# Substitutions in a minibinder against a polymerase beta nucleotidyltransferase domain protein

Target, a polymerase beta nucleotidyltransferase domain-containing protein from Gammaproteobacteria (possibly a single domain of it): MIDLRDKDENAIIKIAIQTLGNNAEVWAYGSRVNGSSHDASDLDLVIKTPSNNPLLAEQLTKFKLGLQESNIPINVQSLDWNAIPENFKKNILMNYVVLIGGN

Starting binder, 81 residues: SKFTEGEKKRLLKEYKNALRDWEIYYNQHQAEKDAILAKAGGRKLSKAEQAKVDAIEAKADALFDRMMYYKGIRQEILAEQ

Backbone model:
Amino acid sequence: MIDLRDKDENAIIKIAIQTLGNNAEVWAYGSRVNGSSHDASDLDLVIKTPSNNPLLAEQLTKFKLGLQESNIPINVQSLDWNAIPENFKKNILMNYVVLIGGN
Amino acid sequence: SKFTEGEKKRLLKEYKNALRDWEIYYNQHQAEKDAILAKAGGRKLSKAEQAKVDAIEAKADALFDRMMYYKGIRQEILAEQ
Repeated sequence: MIDLRDKDENAIIKIAIQTLGNNAEVWAYGSRVNGSSHDASDLDLVIKTPSNNPLLAEQLTKFKLGLQESNIPINVQSLDWNAIPENFKKNILMNYVVLIGGN
Repeated sequence: SKFTEGEKKRLLKEYKNALRDWEIYYNQHQAEKDAILAKAGGRKLSKAEQAKVDAIEAKADALFDRMMYYKGIRQEILAEQ
């Protein structure tokens, strides 16, 4: 399903709750989801928030800093869902894993 | 290797720069786009308003595509290691 250690997934979830709030979803996509990963592959994340509660740049910065300060040994790219092109969103929707979903 | 050591260093730097350029542009201009849409309040945008929104979106998308291009090269470089 996802090429990611359980302890790294758990750390990501904890940091996301601490920095992004309770209404943010976190989805993984890319090589660690589609079976083309290697040990040094990035972990690719998108952060989705409700339209009435947009992700603030400072929240994303704090999330990225939390990941950098953790023991997660791989590079994590984190993008705001609202900042990416529509054709790229369409590609993510074809193959993703939910790390933190909606209520 | 498909890349020399000098090429690897340069291309990885290009990725960092492309990512930063996209993020800076998005953060600087998303508020401008949002302000145009909020002023319209659901009405049809004027030709000038639509052209400005389109230009902001096109540049943001081009910078994103450039960043993704170098991200693909980064993945190739990392896979050789």

The site on the target combines a nonpolar patch (L79, A83, I84, P85 and F88) with a polar region (H38, D42, D44 and Q77). The binder presents two helices to it. Helix 1 brings Y15, W22, E23 and Y26, and helix 2 brings a series of side chains running from D61 to A79.

All structures and binding outcomes described here come from computational prediction, not from laboratory measurement. Each design is compared with the working design, the best one up to that point.

## Design 1: M67->W

Binder M67, on helix 2, only grazes target Q77. With M67->W, the predicted interface is better than that of the starting binder. The tryptophan packs against target Q77 and L79, and its broad ring probably covers surface that the slender methionine leaves open. This becomes the working design.

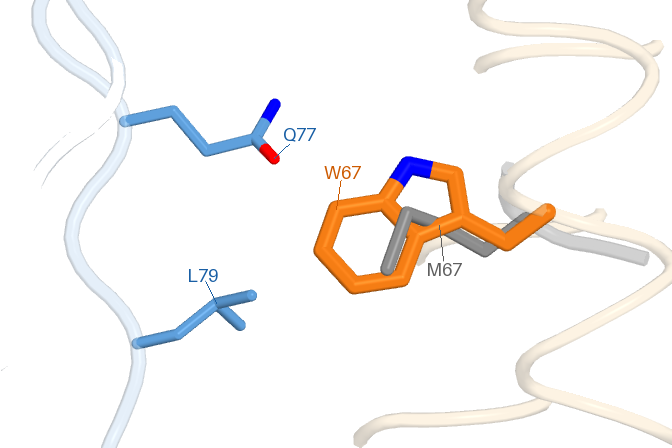
M67->W beside target Q77 and L79, with the old side chain in gray, the new one in orange and target residues in blue. The close-ups each come from a single predicted structure, whose polar contacts are dashed; the discussion ignores those that don't recur across predictions.

## Design 2: R74->T

Binder R74, further along helix 2, forms a salt bridge with target D42. Carrying R74->T, the binder is predicted to interact far more weakly than the working design. Threonine makes no lasting contact, and two other contacts disappear: binder W67 with target Q77, and binder A79 with target H38. A short, neutral side chain cannot replace the charge pair, which likely anchors this end of the helix. R74 stays.

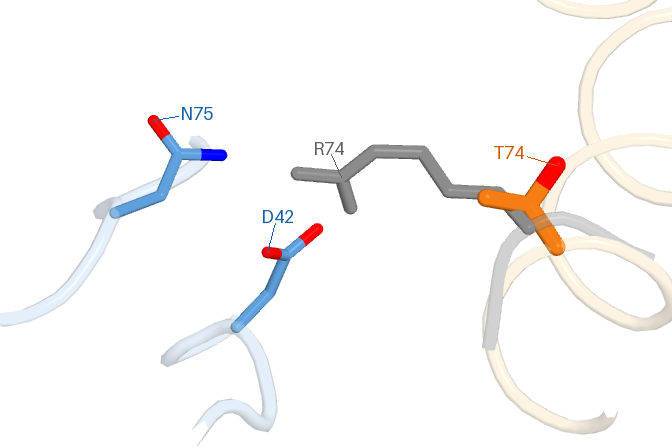
R74->T with target D42 and N75.

## Design 3: D61->L

Binder D61, on helix 2, rests against target P85. For predicted binding, D61->L is strongly detrimental. Leucine still packs against P85, and binder Y26 even gains a hydrogen bond to target D80, so the contacts do not account for the loss. Leucine's shape may fit poorly at this edge of the nonpolar patch. The substitution is discarded.

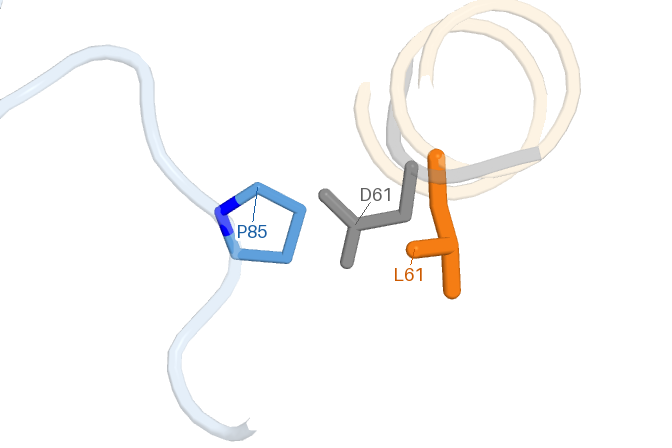
D61->L with target P85.

## Design 4: F64->R

Binder F64, on helix 2, sits among target L79, I84, P85 and F88. Given F64->R, predicted binding drops steeply. The complex has no reliable modelled arrangement, so no new contacts can be assigned. Arginine would bring a charge into nonpolar surroundings and remove a ring that probably fits them closely. F64 is retained.

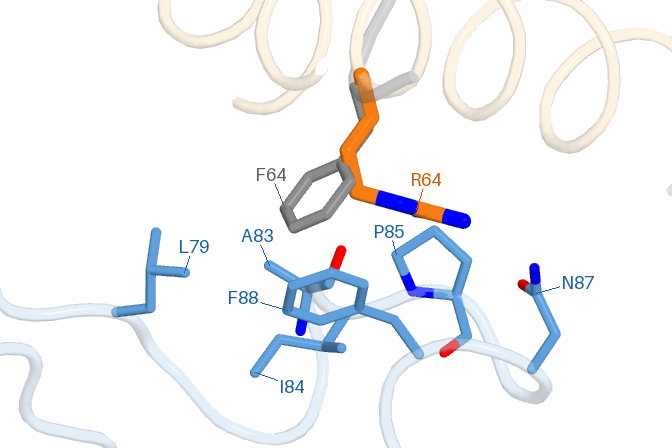
F64->R, laid onto the working design's pose, with target L79, A83, I84, P85, N87 and F88.

## Design 5: F64->Y

This substitution adds a hydroxyl to the binder ring that contacts target L79, I84, P85 and F88. The predicted interface with F64->Y is far worse than that of the working design. Again the binder cannot be placed with confidence. Aromatic character alone appears insufficient, perhaps because the hydroxyl finds neither room nor a hydrogen-bond partner. The working design is unchanged.

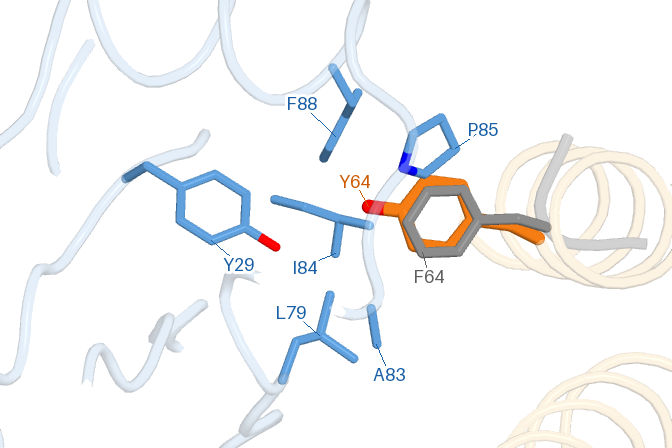
F64->Y with target Y29, L79, A83, I84, P85 and F88.

## Design 6: L78->A

Binder L78, near the end of helix 2, lightly brushes target H38 and A40. Carrying L78->A, the binder forms a weaker predicted interaction than the working design. Alanine keeps only a faint contact with A40, and binder F64 loses its packing against target I84. The leucine may help set the lie of the helix, although its own contacts are marginal. L78 is kept.

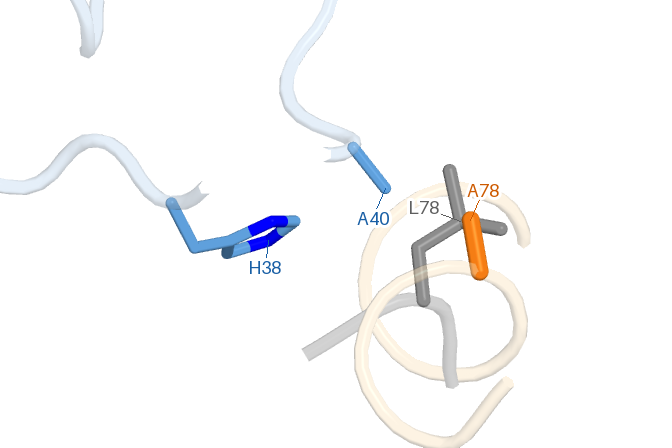
L78->A with target H38 and A40.

## Design 7: L78->Y

Here the same binder leucine, at the fringe of target H38 and A40, gives way to a larger, aromatic residue. L78->Y is predicted to be detrimental to binding. Tyrosine touches those two residues just as lightly, and the contacts offer no explanation. With both a smaller and a larger side chain faring worse, leucine's size and shape may suit the position, and it remains.

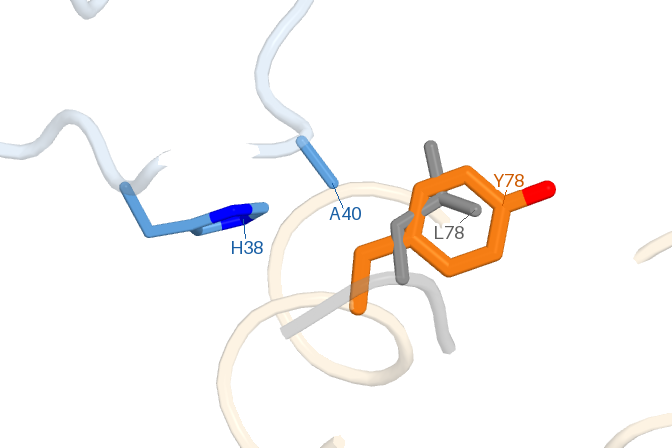
L78->Y with target H38 and A40.

## Design 8: D34->N

Binder D34, on helix 1, has no persistent contact with the target. Given D34->N, predicted binding rises. Asparagine makes no persistent contact either, so the gain has no direct structural explanation. Removing a negative charge might help near a site with several aspartates, but that is conjecture. The working design now carries M67->W + D34->N.

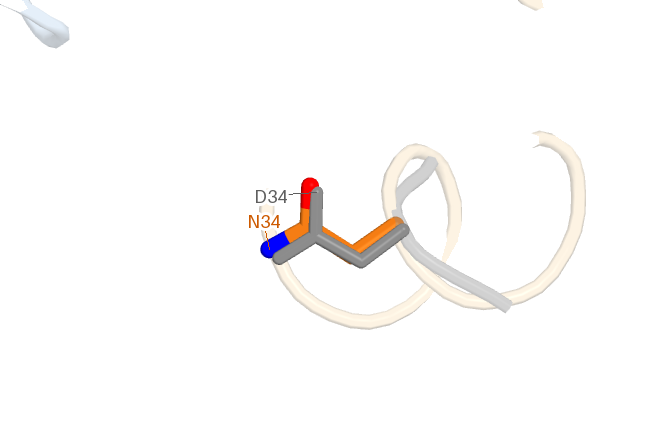
D34->N, with no target residue near enough to be drawn.

## Design 9: W67->F

Binder W67 lies against target Q77 and L79. With W67->F, the predicted interface is about equal to that of the working design. Phenylalanine packs against the same pair, suggesting that a single ring suffices. Elsewhere, binder Y15 gains a hydrogen bond to target Q77, binder Y26 gains one to the backbone of target N82, and binder W22 packs against target I84. These additions bring no clear advantage, and W67 stays.

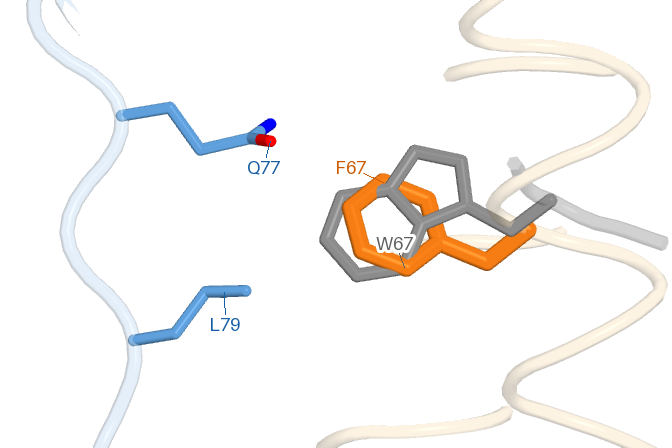
W67->F with target Q77 and L79.

## Design 10: F64->Y

Tyrosine again replaces the binder phenylalanine that sits among target L79, I84, P85 and F88, now with N34 present. Carrying F64->Y, the binder is predicted to interact far more weakly than the working design. As in design 5, no dependable pose emerges. The repetition supports the inference that the patch does not accommodate the hydroxyl. F64 is retained.

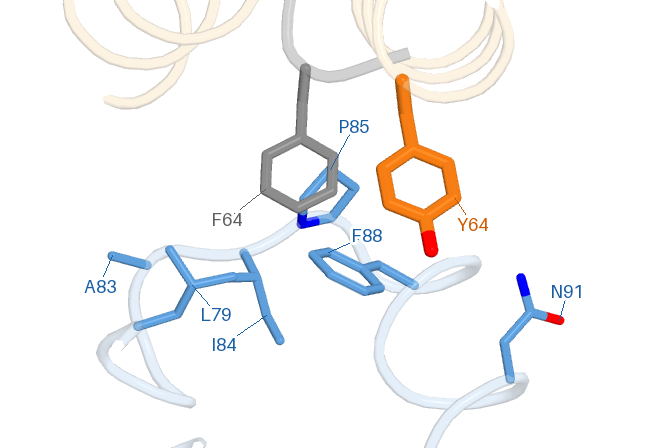
F64->Y with target L79, A83, I84, P85, F88 and N91.

## Design 11: W67->M

This substitution restores the original methionine where binder W67 packs against target Q77 and L79. For predicted binding, W67->M is detrimental. Methionine loses L79 and only skims Q77. Binder Y15 and K71 gain contacts with target Q77, and binder Q75 gains a hydrogen bond to target D42, but in this background they apparently do not make up for the ring. The tryptophan is kept.

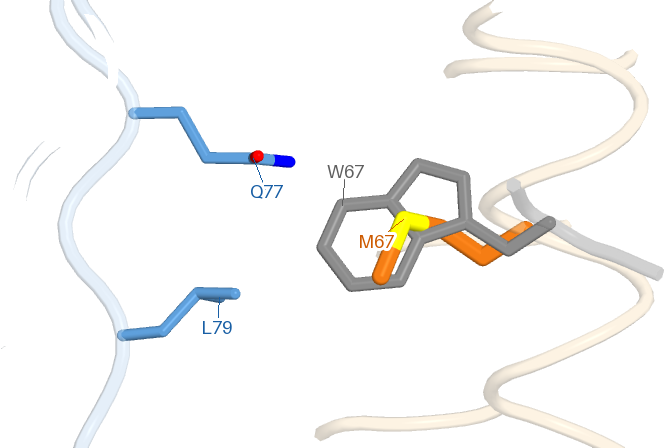
W67->M with target Q77 and L79.

## Design 12: F64->T

A small, branched, polar residue replaces the binder ring held by target L79, I84, P85 and F88. Given F64->T, predicted binding drops sharply. This variant also has no trustworthy pose. Threonine is probably too short to fill the space, and like arginine and tyrosine it introduces a polar group into a nonpolar contact. The substitution is set aside.

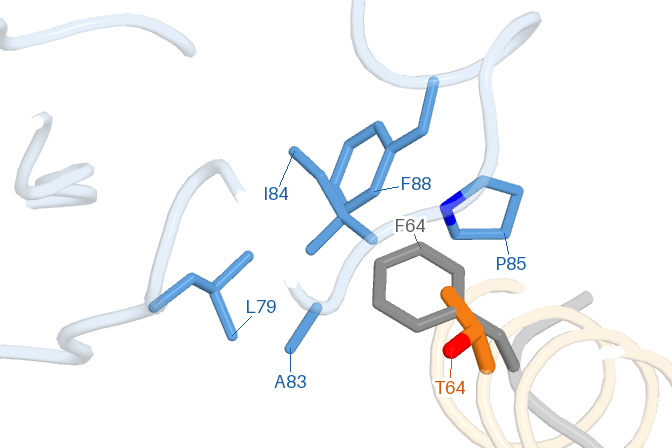
F64->T with target L79, A83, I84, P85 and F88.

## Design 13: Y15->F

In the working design, binder Y15 on helix 1 makes only glancing contact with target D42 and Q77. The predicted interface with Y15->F is worse than that of the working design. Phenylalanine has no consistent contact, and binder K71 loses its hydrogen bond to target Q77. The tyrosine hydroxyl, which bonds to Q77 in several other designs, probably helps organize this polar cluster. Y15 stays.

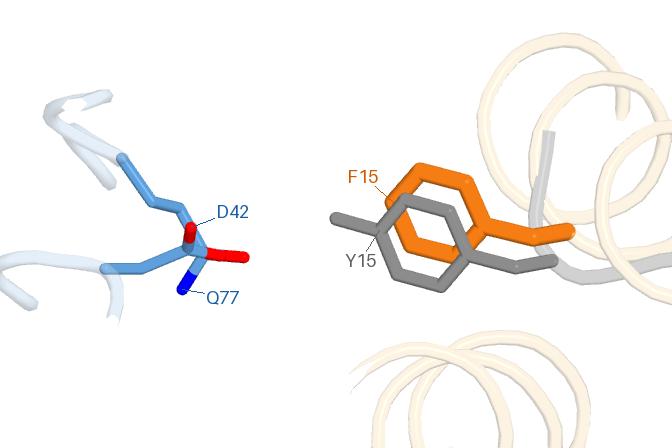
Y15->F with target D42 and Q77.

## Design 14: A31->P

Binder A31, on helix 1, makes no sustained contact with the target. Carrying A31->P, the binder forms a far stronger predicted interaction than the working design. The proline also stays clear of the target, but binder Y26 now packs against target A57 and L60 and hydrogen-bonds to target D80. Proline restricts the backbone and often bends a helix, so it may act indirectly by seating Y26 better. That hydrogen bond alone is unlikely to explain the gain, since it also appears in design 3. The working design becomes M67->W + D34->N + A31->P.

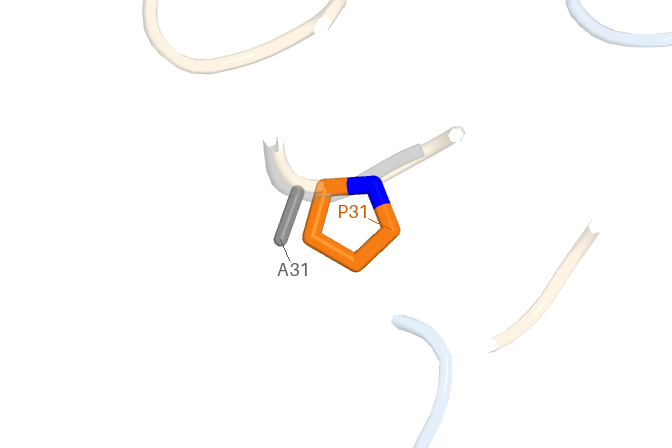
A31->P, with the previous binder laid onto the new pose and no target residue near enough to be drawn.

## Design 15: D61->V

Binder D61 still packs against target P85. For predicted binding, D61->V is roughly neutral. Valine keeps the same contact, so the aspartate's charge seems dispensable here. Valine may be compact enough to fit where leucine fared badly, although the two are tested in different backgrounds and the contacts do not distinguish them. D61 is kept.

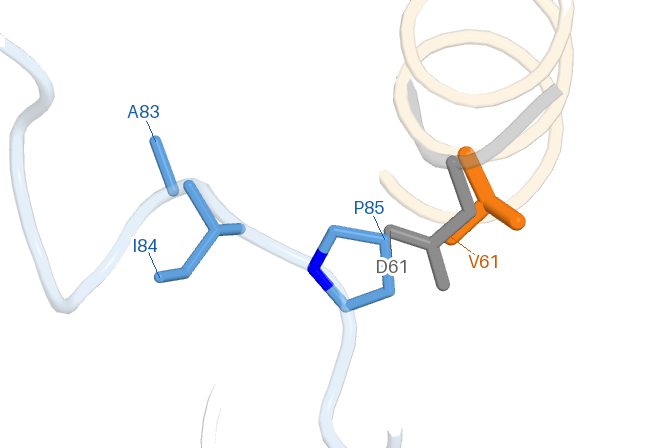
D61->V with target A83, I84 and P85.

## Design 16: W67->M

Methionine again replaces the binder tryptophan that covers target Q77 and L79, this time with P31 present. Given W67->M, predicted binding stays about level. As before, methionine merely grazes Q77, so the contacts do not explain the difference from design 11. The additional contacts of helix 1 may make the ring less necessary. W67 is retained.

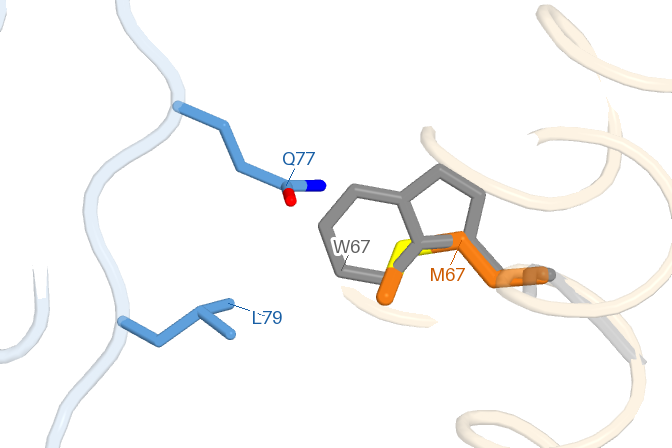
W67->M with target Q77 and L79.

## The final binder and what the target favors

The best design overall is design 14, which carries A31->P + D34->N + M67->W. Its interface is modelled with confidence, and its predicted binding is far better than that of the starting binder.

Final binder: SKFTEGEKKRLLKEYKNALRDWEIYYNQHQPEKNAILAKAGGRKLSKAEQAKVDAIEAKADALFDRWMYYKGIRQEILAEQ

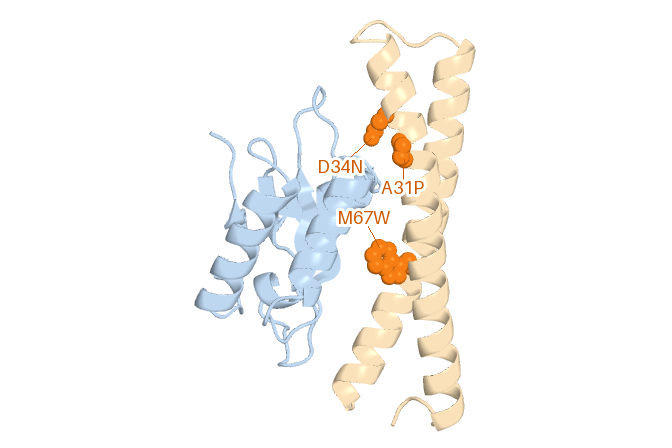
The final complex, with the target in pale blue, the binder in pale orange and the side chains that differ from the start as orange spheres.

The predictions favor a nonpolar center with polar anchors beside it. Binder position 64 calls for phenylalanine against target L79, I84, P85 and F88, and arginine, tyrosine and threonine are all to be avoided there. Binder W22 and M68 extend this packing in the model, though neither is varied. At binder position 67, tryptophan or phenylalanine covers target Q77 and L79, an advantage over methionine that is no longer evident once P31 is present.

On the polar side, the predictions favor binder R74 paired with target D42, and a hydroxyl-bearing Y15 near target Q77. Removing the charge at 74 or the hydroxyl at 15 lowers predicted binding. Binder K71 with target D44 and Q77, and binder E23 with target K64, supply further polar pairs that remain untested.

Around the edges, the predictions favor a compact residue at binder position 61, aspartate or valine rather than leucine, and leucine rather than alanine or tyrosine at 78. On helix 1 they favor P31 and N34, neither of which has a steady target contact when introduced. In the final model, binder Y26 engages target A57, L60, D80 and A83, binder Q30 and K33 reach target A83 and N82, and binder N34 rests on target P54. Positions that shape how this helix meets the target therefore deserve attention alongside those in direct contact.